# Side-chain changes in a minibinder against an ArsR family regulator

The target was an ArsR family DNA-binding transcriptional regulator from the Bacteroidota/Chlorobiota group.

Target sequence: MNKSEKFDEDLRELARYAKVISHPARLAIIKYLANTRSCISGDISDSLPLGRSTVSQHLKELRDAGLIHGEIDGLKINYCLCSGGIEKFMALFSVFFEPVKANGFDCEIK

Starting binder sequence: SKAALKREVREAFPDGSEEAQDLADQLVDELDEDDDLVFFAMNDPELARAQLRKIREAKRRARRQ

A model of the two together, with the target as the first chain:
């Protein structure tokens, strides 16, 4: 049994998103798609220092998290960012950190 | 080779479902060249299945001409 299931669902979902983006390759893919709006998977493999199977694994993780989706274009696949998934991702982190920003975070020992 | 490509897909996705693996194998058999589309079966099987149908229909039309 996964011990993280003892925590509130919001914390578990946030941790899942954090785990998805913890890889530099996945961040590089997101950054690349943000600049091109969509691209075929072959172009992603050519633009990153990664083999095609490794890129495909990262694309699957991003798709499973709802951050990208693929469309078939002939014999190629176009991947693009999911605006809804990206916005949900951003909102979860924004909500989580709002009390931190509002309440301050400097500690003093007297 | 196609056999080598099928092994590459399996090694990249060891936890993949048998249904997704069968679909990837079918895409390898239908494609003329090495293409990232064969890995797509593991990413989005429903869309890959639709593409496989389109490839097979296009091949059938080419044979009738």
């Amino acid at each position: 049994m996964n011990k993280s299931e003892k925590f509130d669902e919001d914390l578990r979902e946030l941790a899942r998103y954090a785990k998805v983006i913890s890889h530099p390759a996945r961040l590089a893919i997101i950054k690349y798609l943000a600049n091109t709006r969509s691209c075929i998977s072959g172009d992603i493999s050519d633009s990153l220092p990664l083999g095609r199977s490794t890129v495909s694994q990262h694309l699957k993780e991003l798709r499973d998290a709802g951050l990208i989706h693929g469309e078939i274009d002939g014999l190629k696949i176009n991947y693009c960012l999911c605006s809804g998934g990206i916005e949900k991702f951003m909102a979860l982190f924004s909500v989580f950190f709002e009390p931190v920003k509002a309440n301050g975070f400097d500690c003093e020992i007297k | 080779s196609k056999a080598a490509l099928k092994r590459e897909v399996r090694e990249a996705f060891p936890d993949g479902s048998e249904e997704a693996q069968d679909l990837a194998d079918q895409l390898v058999d239908e494609l003329d060249e090495d293409d990232d589309l064969v890995f797509f079966a593991m990413n989005d099987p429903e869309l890959a299945r639709a593409q496989l149908r389109k490839i097979r229909e296009a091949k059938r039309r080419a044979r009738r001409q």

Every structure and outcome described here came from a model's prediction, and none from an experiment.

## 1. Asp34→Gly

The first parent was the starting binder, which had no reliable placement on the target, so the contacts of its loop residue Asp34 were unknown. With Asp34→Gly in place, the target was predicted to be engaged less well than by the parent. The placement remained uncertain and offered no explanation.

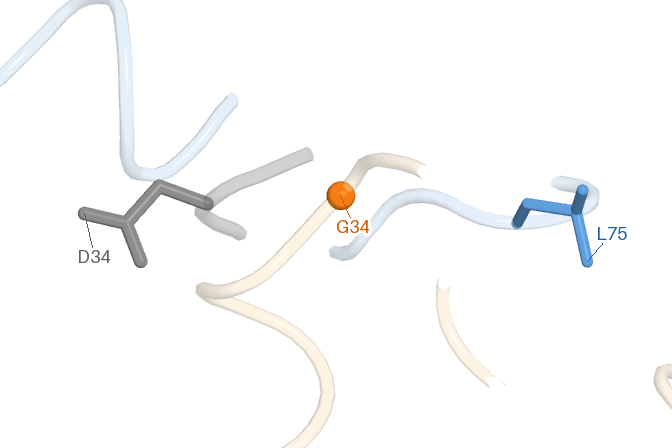
Asp34→Gly near target Leu75, with the old binder laid onto the new pose, the old side chain in gray, the new in orange and the target in blue. Dashes in these pictures mark polar contacts in a single prediction; the text counts only contacts that most of the models share.

## 2. Ile55→Trp

Binder Ile55, in helix 4, had no assignable target partners. For the binder carrying Ile55→Trp, the modelled association was disfavored relative to the parent. No dependable binding mode emerged to show what the bulky ring did.

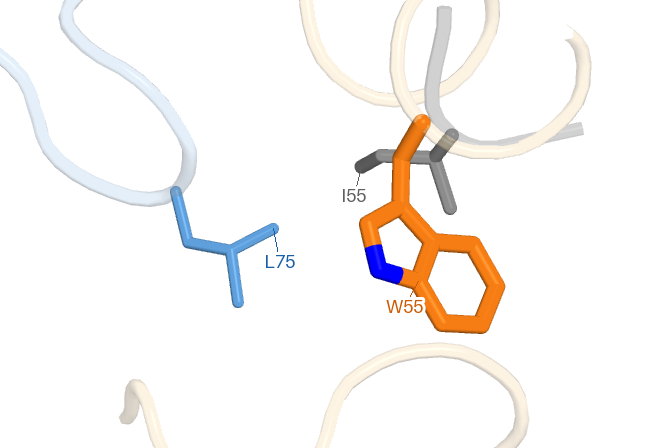
Ile55→Trp, with target Leu75.

## 3. Leu47→Trp

Binder Leu47 also lay in helix 4, its contacts undefined. The binder bearing Leu47→Trp underperformed the parent in the prediction. Trading an aliphatic side chain for a large aromatic one left the docking unresolved.

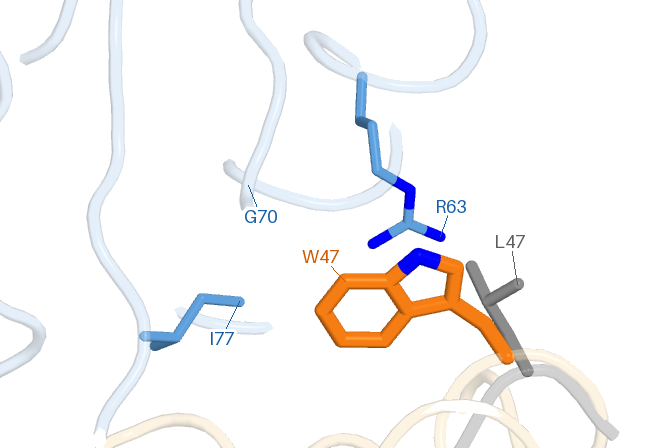
Leu47→Trp, with target Arg63, Gly70 and Ile77, and the old binder laid onto the new pose.

## 4. Asp15→Gly

This change removed a charged side chain from a binder loop. With Asp15→Gly in place, computed engagement was poorer than the parent's. Glycine may have loosened the loop, but there were no trustworthy contacts to consult.

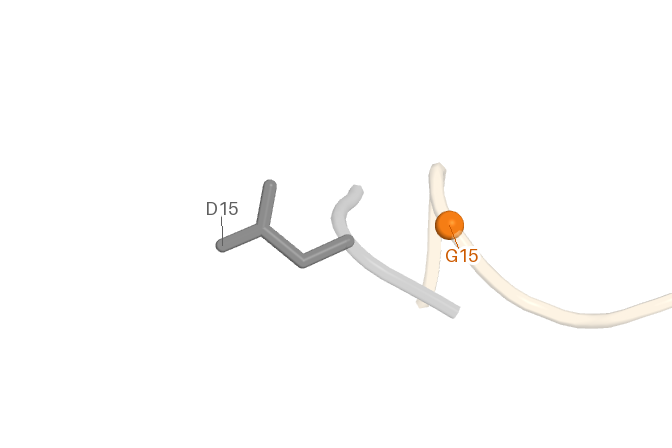
Asp15→Gly, with no target residue near enough to draw.

## 5. Phe13→Ile

Phe13 was an aromatic binder loop residue with no established partners. For the binder carrying Phe13→Ile, the predicted association was less favorable than the parent's. The complex stayed ill defined, leaving the cause open.

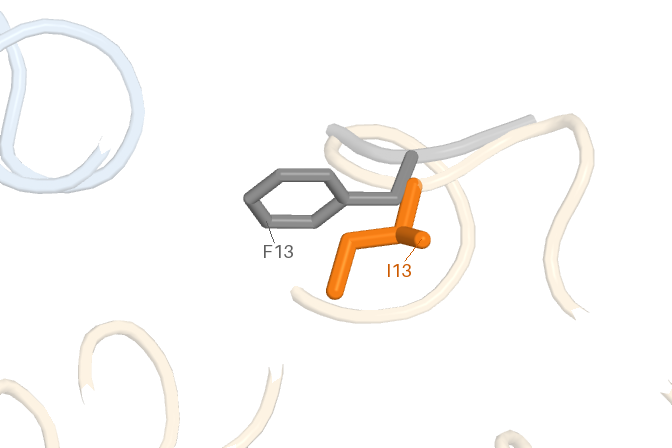
Phe13→Ile, with the old binder laid onto the new pose and no target residue near enough to draw.

## 6. Ala12→Asp

Here a negative charge replaced a methyl group in binder helix 1. The binder bearing Ala12→Asp was predicted to underperform the parent. Its contacts were uncertain, although aspartate's low helix propensity may have contributed.

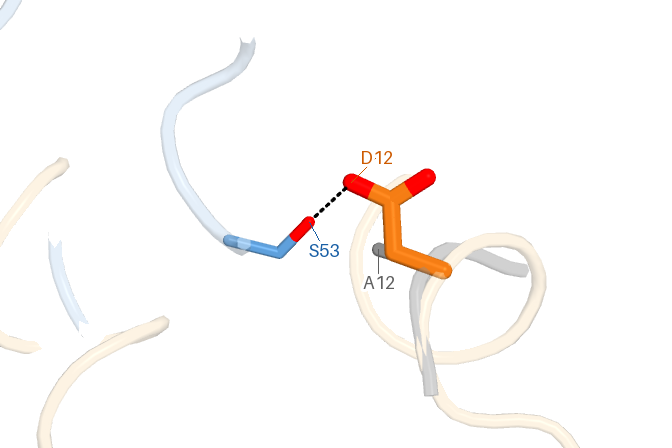
Ala12→Asp, with target Ser53 and the old binder laid onto the new pose.

## 7. Phe13→Trp

This design enlarged the ring at binder position 13. With Phe13→Trp in place, the target was engaged less well in the model than by the parent. Again no clear placement appeared. Since isoleucine also lost ground, phenylalanine's particular size and shape may have suited this loop.

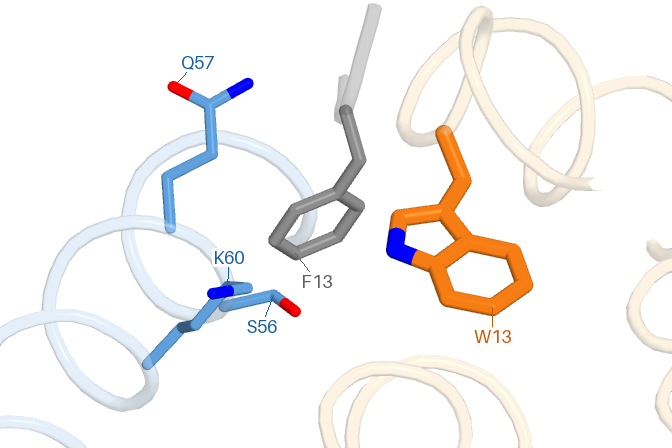
Phe13→Trp, with target Ser56, Gln57 and Lys60.

## 8. Glu8→Asp

This change shortened an acidic side chain in binder helix 1 while keeping its charge. For the binder carrying Glu8→Asp, the computed association was disfavored relative to the parent. Shorter reach or a less stable helix was plausible, but neither binder was docked reliably enough to tell.

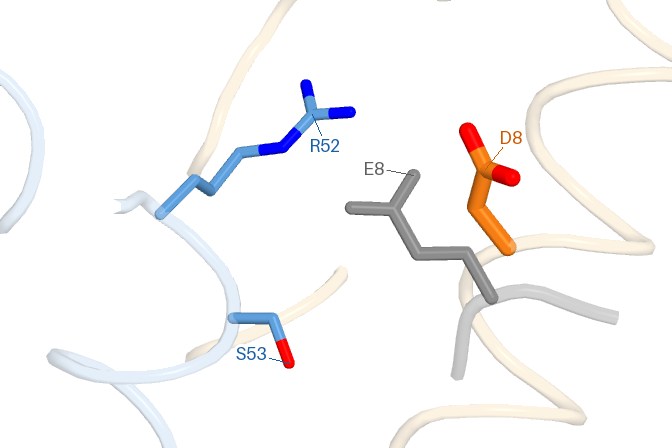
Glu8→Asp, with target Arg52 and Ser53.

## 9. Phe39→Leu + Asn43→Ile

Phe39 and Asn43 lay a turn apart in binder helix 3, without defined contacts. The binder bearing Phe39→Leu + Asn43→Ile was predicted to outperform the parent by a wide margin, and it became the new parent.

The binder now took up a definite position. Its Leu39 rested against target Arg52, Ser53 and Ser56, and its Ile43 against target Ser56, Lys60 and Arg63. The two aliphatic side chains probably formed a ridge that fitted this target helix, where the carbon stems of lysine and arginine offer nonpolar surface. Neither change was tested alone, so the credit belonged to the pair.

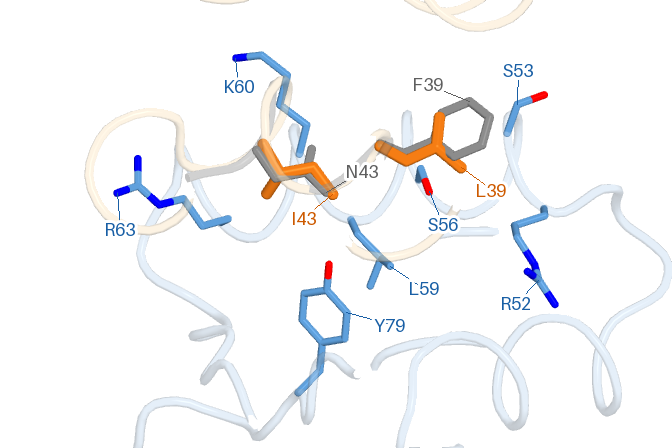
Phe39→Leu + Asn43→Ile, with target Arg52, Ser53, Ser56, Leu59, Lys60, Arg63 and Tyr79.

## 10. Asp36→Ser + Ile43→Phe

In binder helix 3, Asp36 formed a salt bridge with target Arg52, while Ile43 lay against target Ser56, Lys60 and Arg63. With Asp36→Ser + Ile43→Phe in place, predicted engagement was far worse than the parent's. The binder lost its defined placement altogether. The missing charge, crowding by the larger ring, or both could have been responsible.

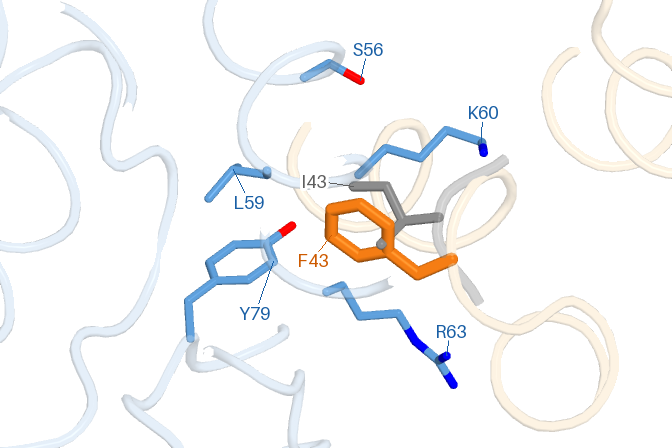
Ile43→Phe, with target Ser56, Leu59, Lys60, Arg63 and Tyr79.

## 11. Phe40→Leu

Phe40, in binder helix 3, covered Gly70, Ile72, Ile77 and Tyr79 on the target's strands. For the binder carrying Phe40→Leu, the modelled association was disfavored relative to the parent.

Leucine reached only target Ile77 and Tyr79. Binder Ile43 gained target Leu59 and Tyr79 but left Arg63, binder Leu47 settled on target Gly70, and binder Leu39 lost target Ser53. These shifts apparently could not replace a broad, flat ring over the hydrophobic patch.

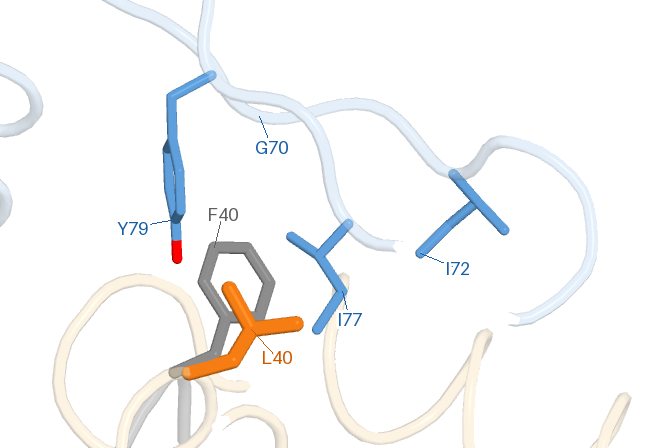
Phe40→Leu, with target Gly70, Ile72, Ile77 and Tyr79.

## 12. Glu8→Met + Ala48→Gly

Binder Glu8 grazed target Ser53, and Ala48, in binder helix 4, grazed target Ile72. The binder bearing Glu8→Met + Ala48→Gly fell behind the parent in the prediction. The methionine packed against target Ser53, while the glycine kept no consistent contact. Losing an acid near a basic surface, or weakening helix 4 with glycine, might have outweighed the new packing, but the effects could not be separated.

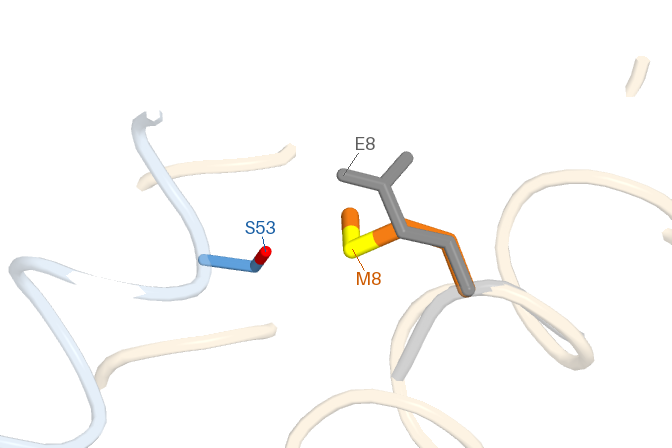
Glu8→Met, with target Ser53.

## 13. Leu47→Gln

Binder Leu47 only brushed the target strand at His69, Gly70 and Ile72. With Leu47→Gln in place, the target was predicted to be engaged better than by the parent, and the change was carried forward.

The glutamine hydrogen-bonded to the backbone of target Gly70 and Ile72 and packed against Glu71 and Ile72. Binder Leu37 also gained target Ile72, although binder Gln51 lost its hydrogen bond to the backbone of target Gly74. An amide can both donate and accept hydrogen bonds, which probably suited exposed strand backbone better than leucine's hydrocarbon did.

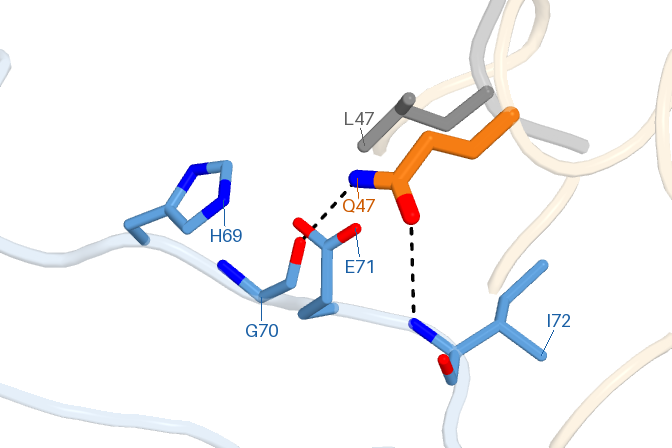
Leu47→Gln, with target His69, Gly70, Glu71 and Ile72.

## 14. Asp34→Gly

In this parent, binder Asp34 made glancing contact with target Leu75. For the binder carrying Asp34→Gly, the computed association was favored over the parent's, and this design became the parent.

The glycine itself still only skimmed target Leu75, but binder Leu31 and Leu37 now packed against that residue, and binder Glu8 formed a salt bridge with target Arg52. Glycine's backbone freedom may have let the loop settle. The same change had been unfavorable in design 1, so its value seemed to depend on the surrounding interface.

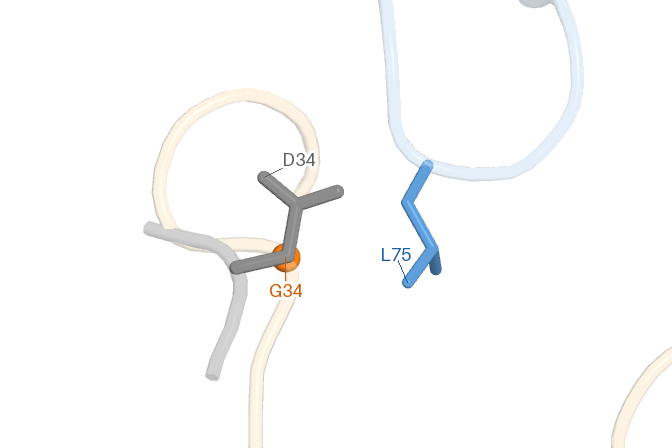
Asp34→Gly, with target Leu75.

## 15. Gly34→Leu

Binder Gly34 lay just within reach of target Leu75. The binder bearing Gly34→Leu underperformed the parent in the model.

The leucine grazed target Arg52 instead. That arginine gained a salt bridge with binder Asp36 but lost its bridge with binder Glu8 and its packing with binder Asp35. Binder Leu31 also left target Leu75. This suggested that loop shape mattered more at position 34 than added hydrophobic surface.

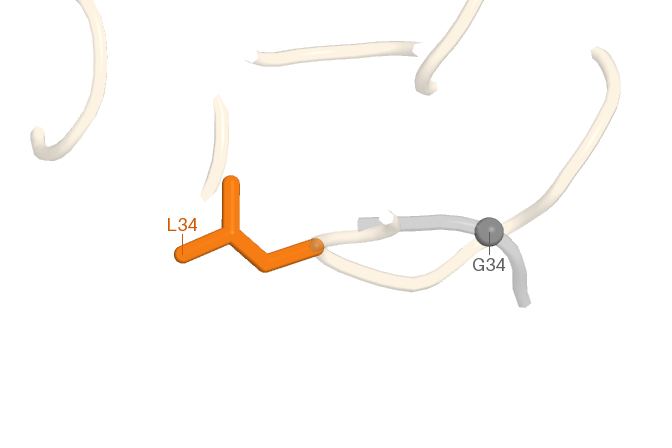
Gly34→Leu, with the old binder laid onto the new pose and no target residue near enough to draw.

## 16. Gln47→Phe

Binder Gln47 bonded to the backbone of target Gly70 and Ile72 and lay against Glu71 and Ile72. With Gln47→Phe in place, modelled engagement was much poorer than the parent's.

The ring scarcely reached target Ile72, and binder Leu39 lost target Ser53. Phenylalanine cannot make the amide's hydrogen bonds, which was the likely cause. Together with the leucine and tryptophan designs, this argued for polar complementarity over bulk.

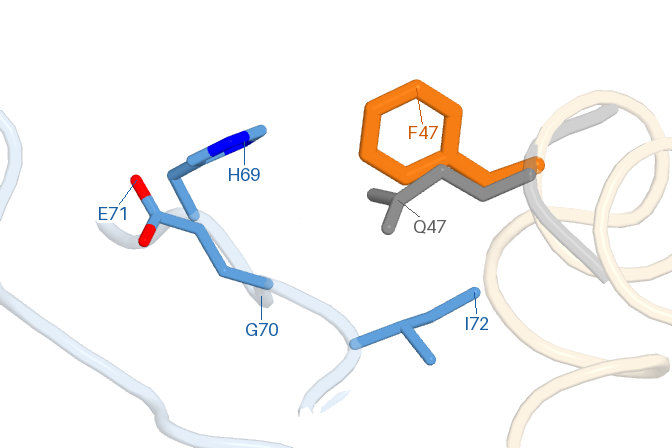
Gln47→Phe, with target His69, Gly70, Glu71 and Ile72.

## 17. Leu31→Tyr

Leu31, in a binder loop, rested on target Leu75. For the binder carrying Leu31→Tyr, the predicted association was disfavored relative to the parent. Tyrosine kept that contact, while binder Gln47 lost its packing with target Glu71. The larger ring may have nudged the binder, though the contacts explained little.

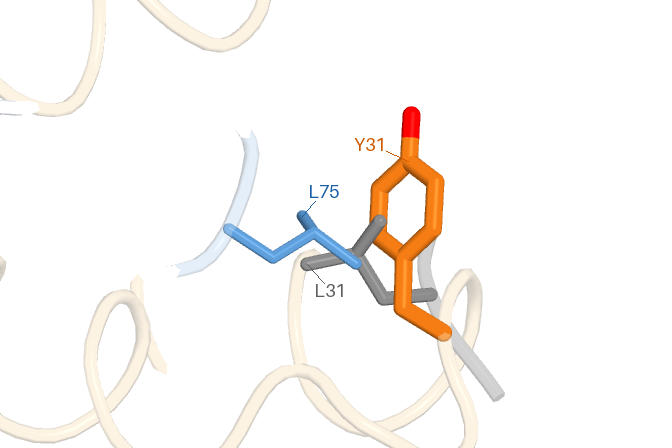
Leu31→Tyr, with target Leu75.

## 18. Phe40→Tyr

Binder Phe40 spanned target Gly70, Ile72, Ile77 and Tyr79. The binder bearing Phe40→Tyr was predicted to perform much like the parent, which was retained.

Tyrosine preserved this packing and added a hydrogen bond to the backbone of target Gly70. A backbone hydrogen bond also appeared between binder Ile43 and target Arg63. The ring probably did the main work, with the new bonds perhaps only repaying the cost of taking a hydroxyl out of water.

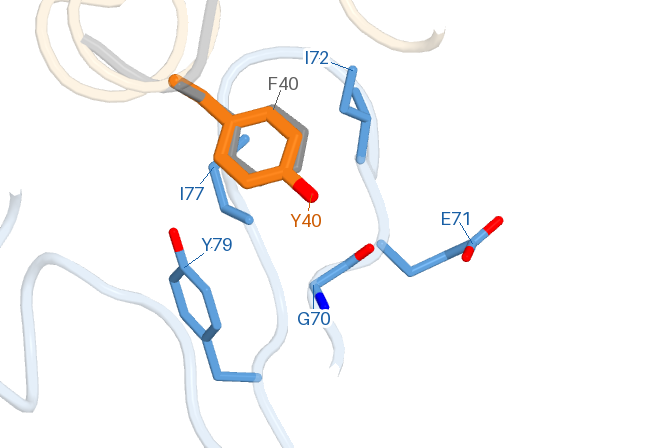
Phe40→Tyr, with target Gly70, Glu71, Ile72, Ile77 and Tyr79.

## What the predictions favored

The best binder was design 14, which carried Asp34→Gly + Phe39→Leu + Asn43→Ile + Leu47→Gln. It ranked far above the start and had a confidently predicted interface.

Final binder sequence: SKAALKREVREAFPDGSEEAQDLADQLVDELDEGDDLVLFAMIDPEQARAQLRKIREAKRRARRQ

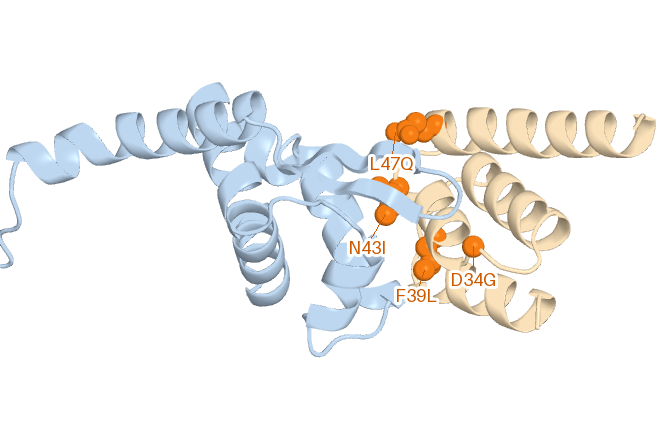
The final complex, with the target in pale blue, the binder in pale orange and the side chains that differ from the start as orange spheres.

Along the target's helical surface from Arg52 to Arg63, the predictions favored medium-sized aliphatic side chains, supplied by binder Leu39 and Ile43 together. Binder Phe13 added packing against target Ser56, Gln57 and Lys60, and binder Ala12 made a backbone hydrogen bond with target Gln57. Acids complemented the basic side chains: binder Glu8 and Asp35 paired with target Arg52, and binder Asp44 with target Arg63.

On the target's strands, the predictions favored an aromatic ring, phenylalanine or tyrosine, at binder position 40, and glutamine at position 47 to bond to the backbone. In the final model, binder Gln51 also touched target Ile72 and bonded to the backbone of target Gly74. Binder Leu31, Glu33 and Leu37 gathered around target Leu75, with glycine preferred at binder position 34 once the rest of the interface was present.

The predictions argued against large aromatics at binder positions 31, 47 and 55, leucine at 34 or 40, and either tested replacement of Phe13. They also disfavored aspartate at 8 or 12, glycine at 15, Glu8→Met + Ala48→Gly and, strongly, Asp36→Ser + Ile43→Phe. Overall, they favored matching each side chain to the local surface over simply adding bulk.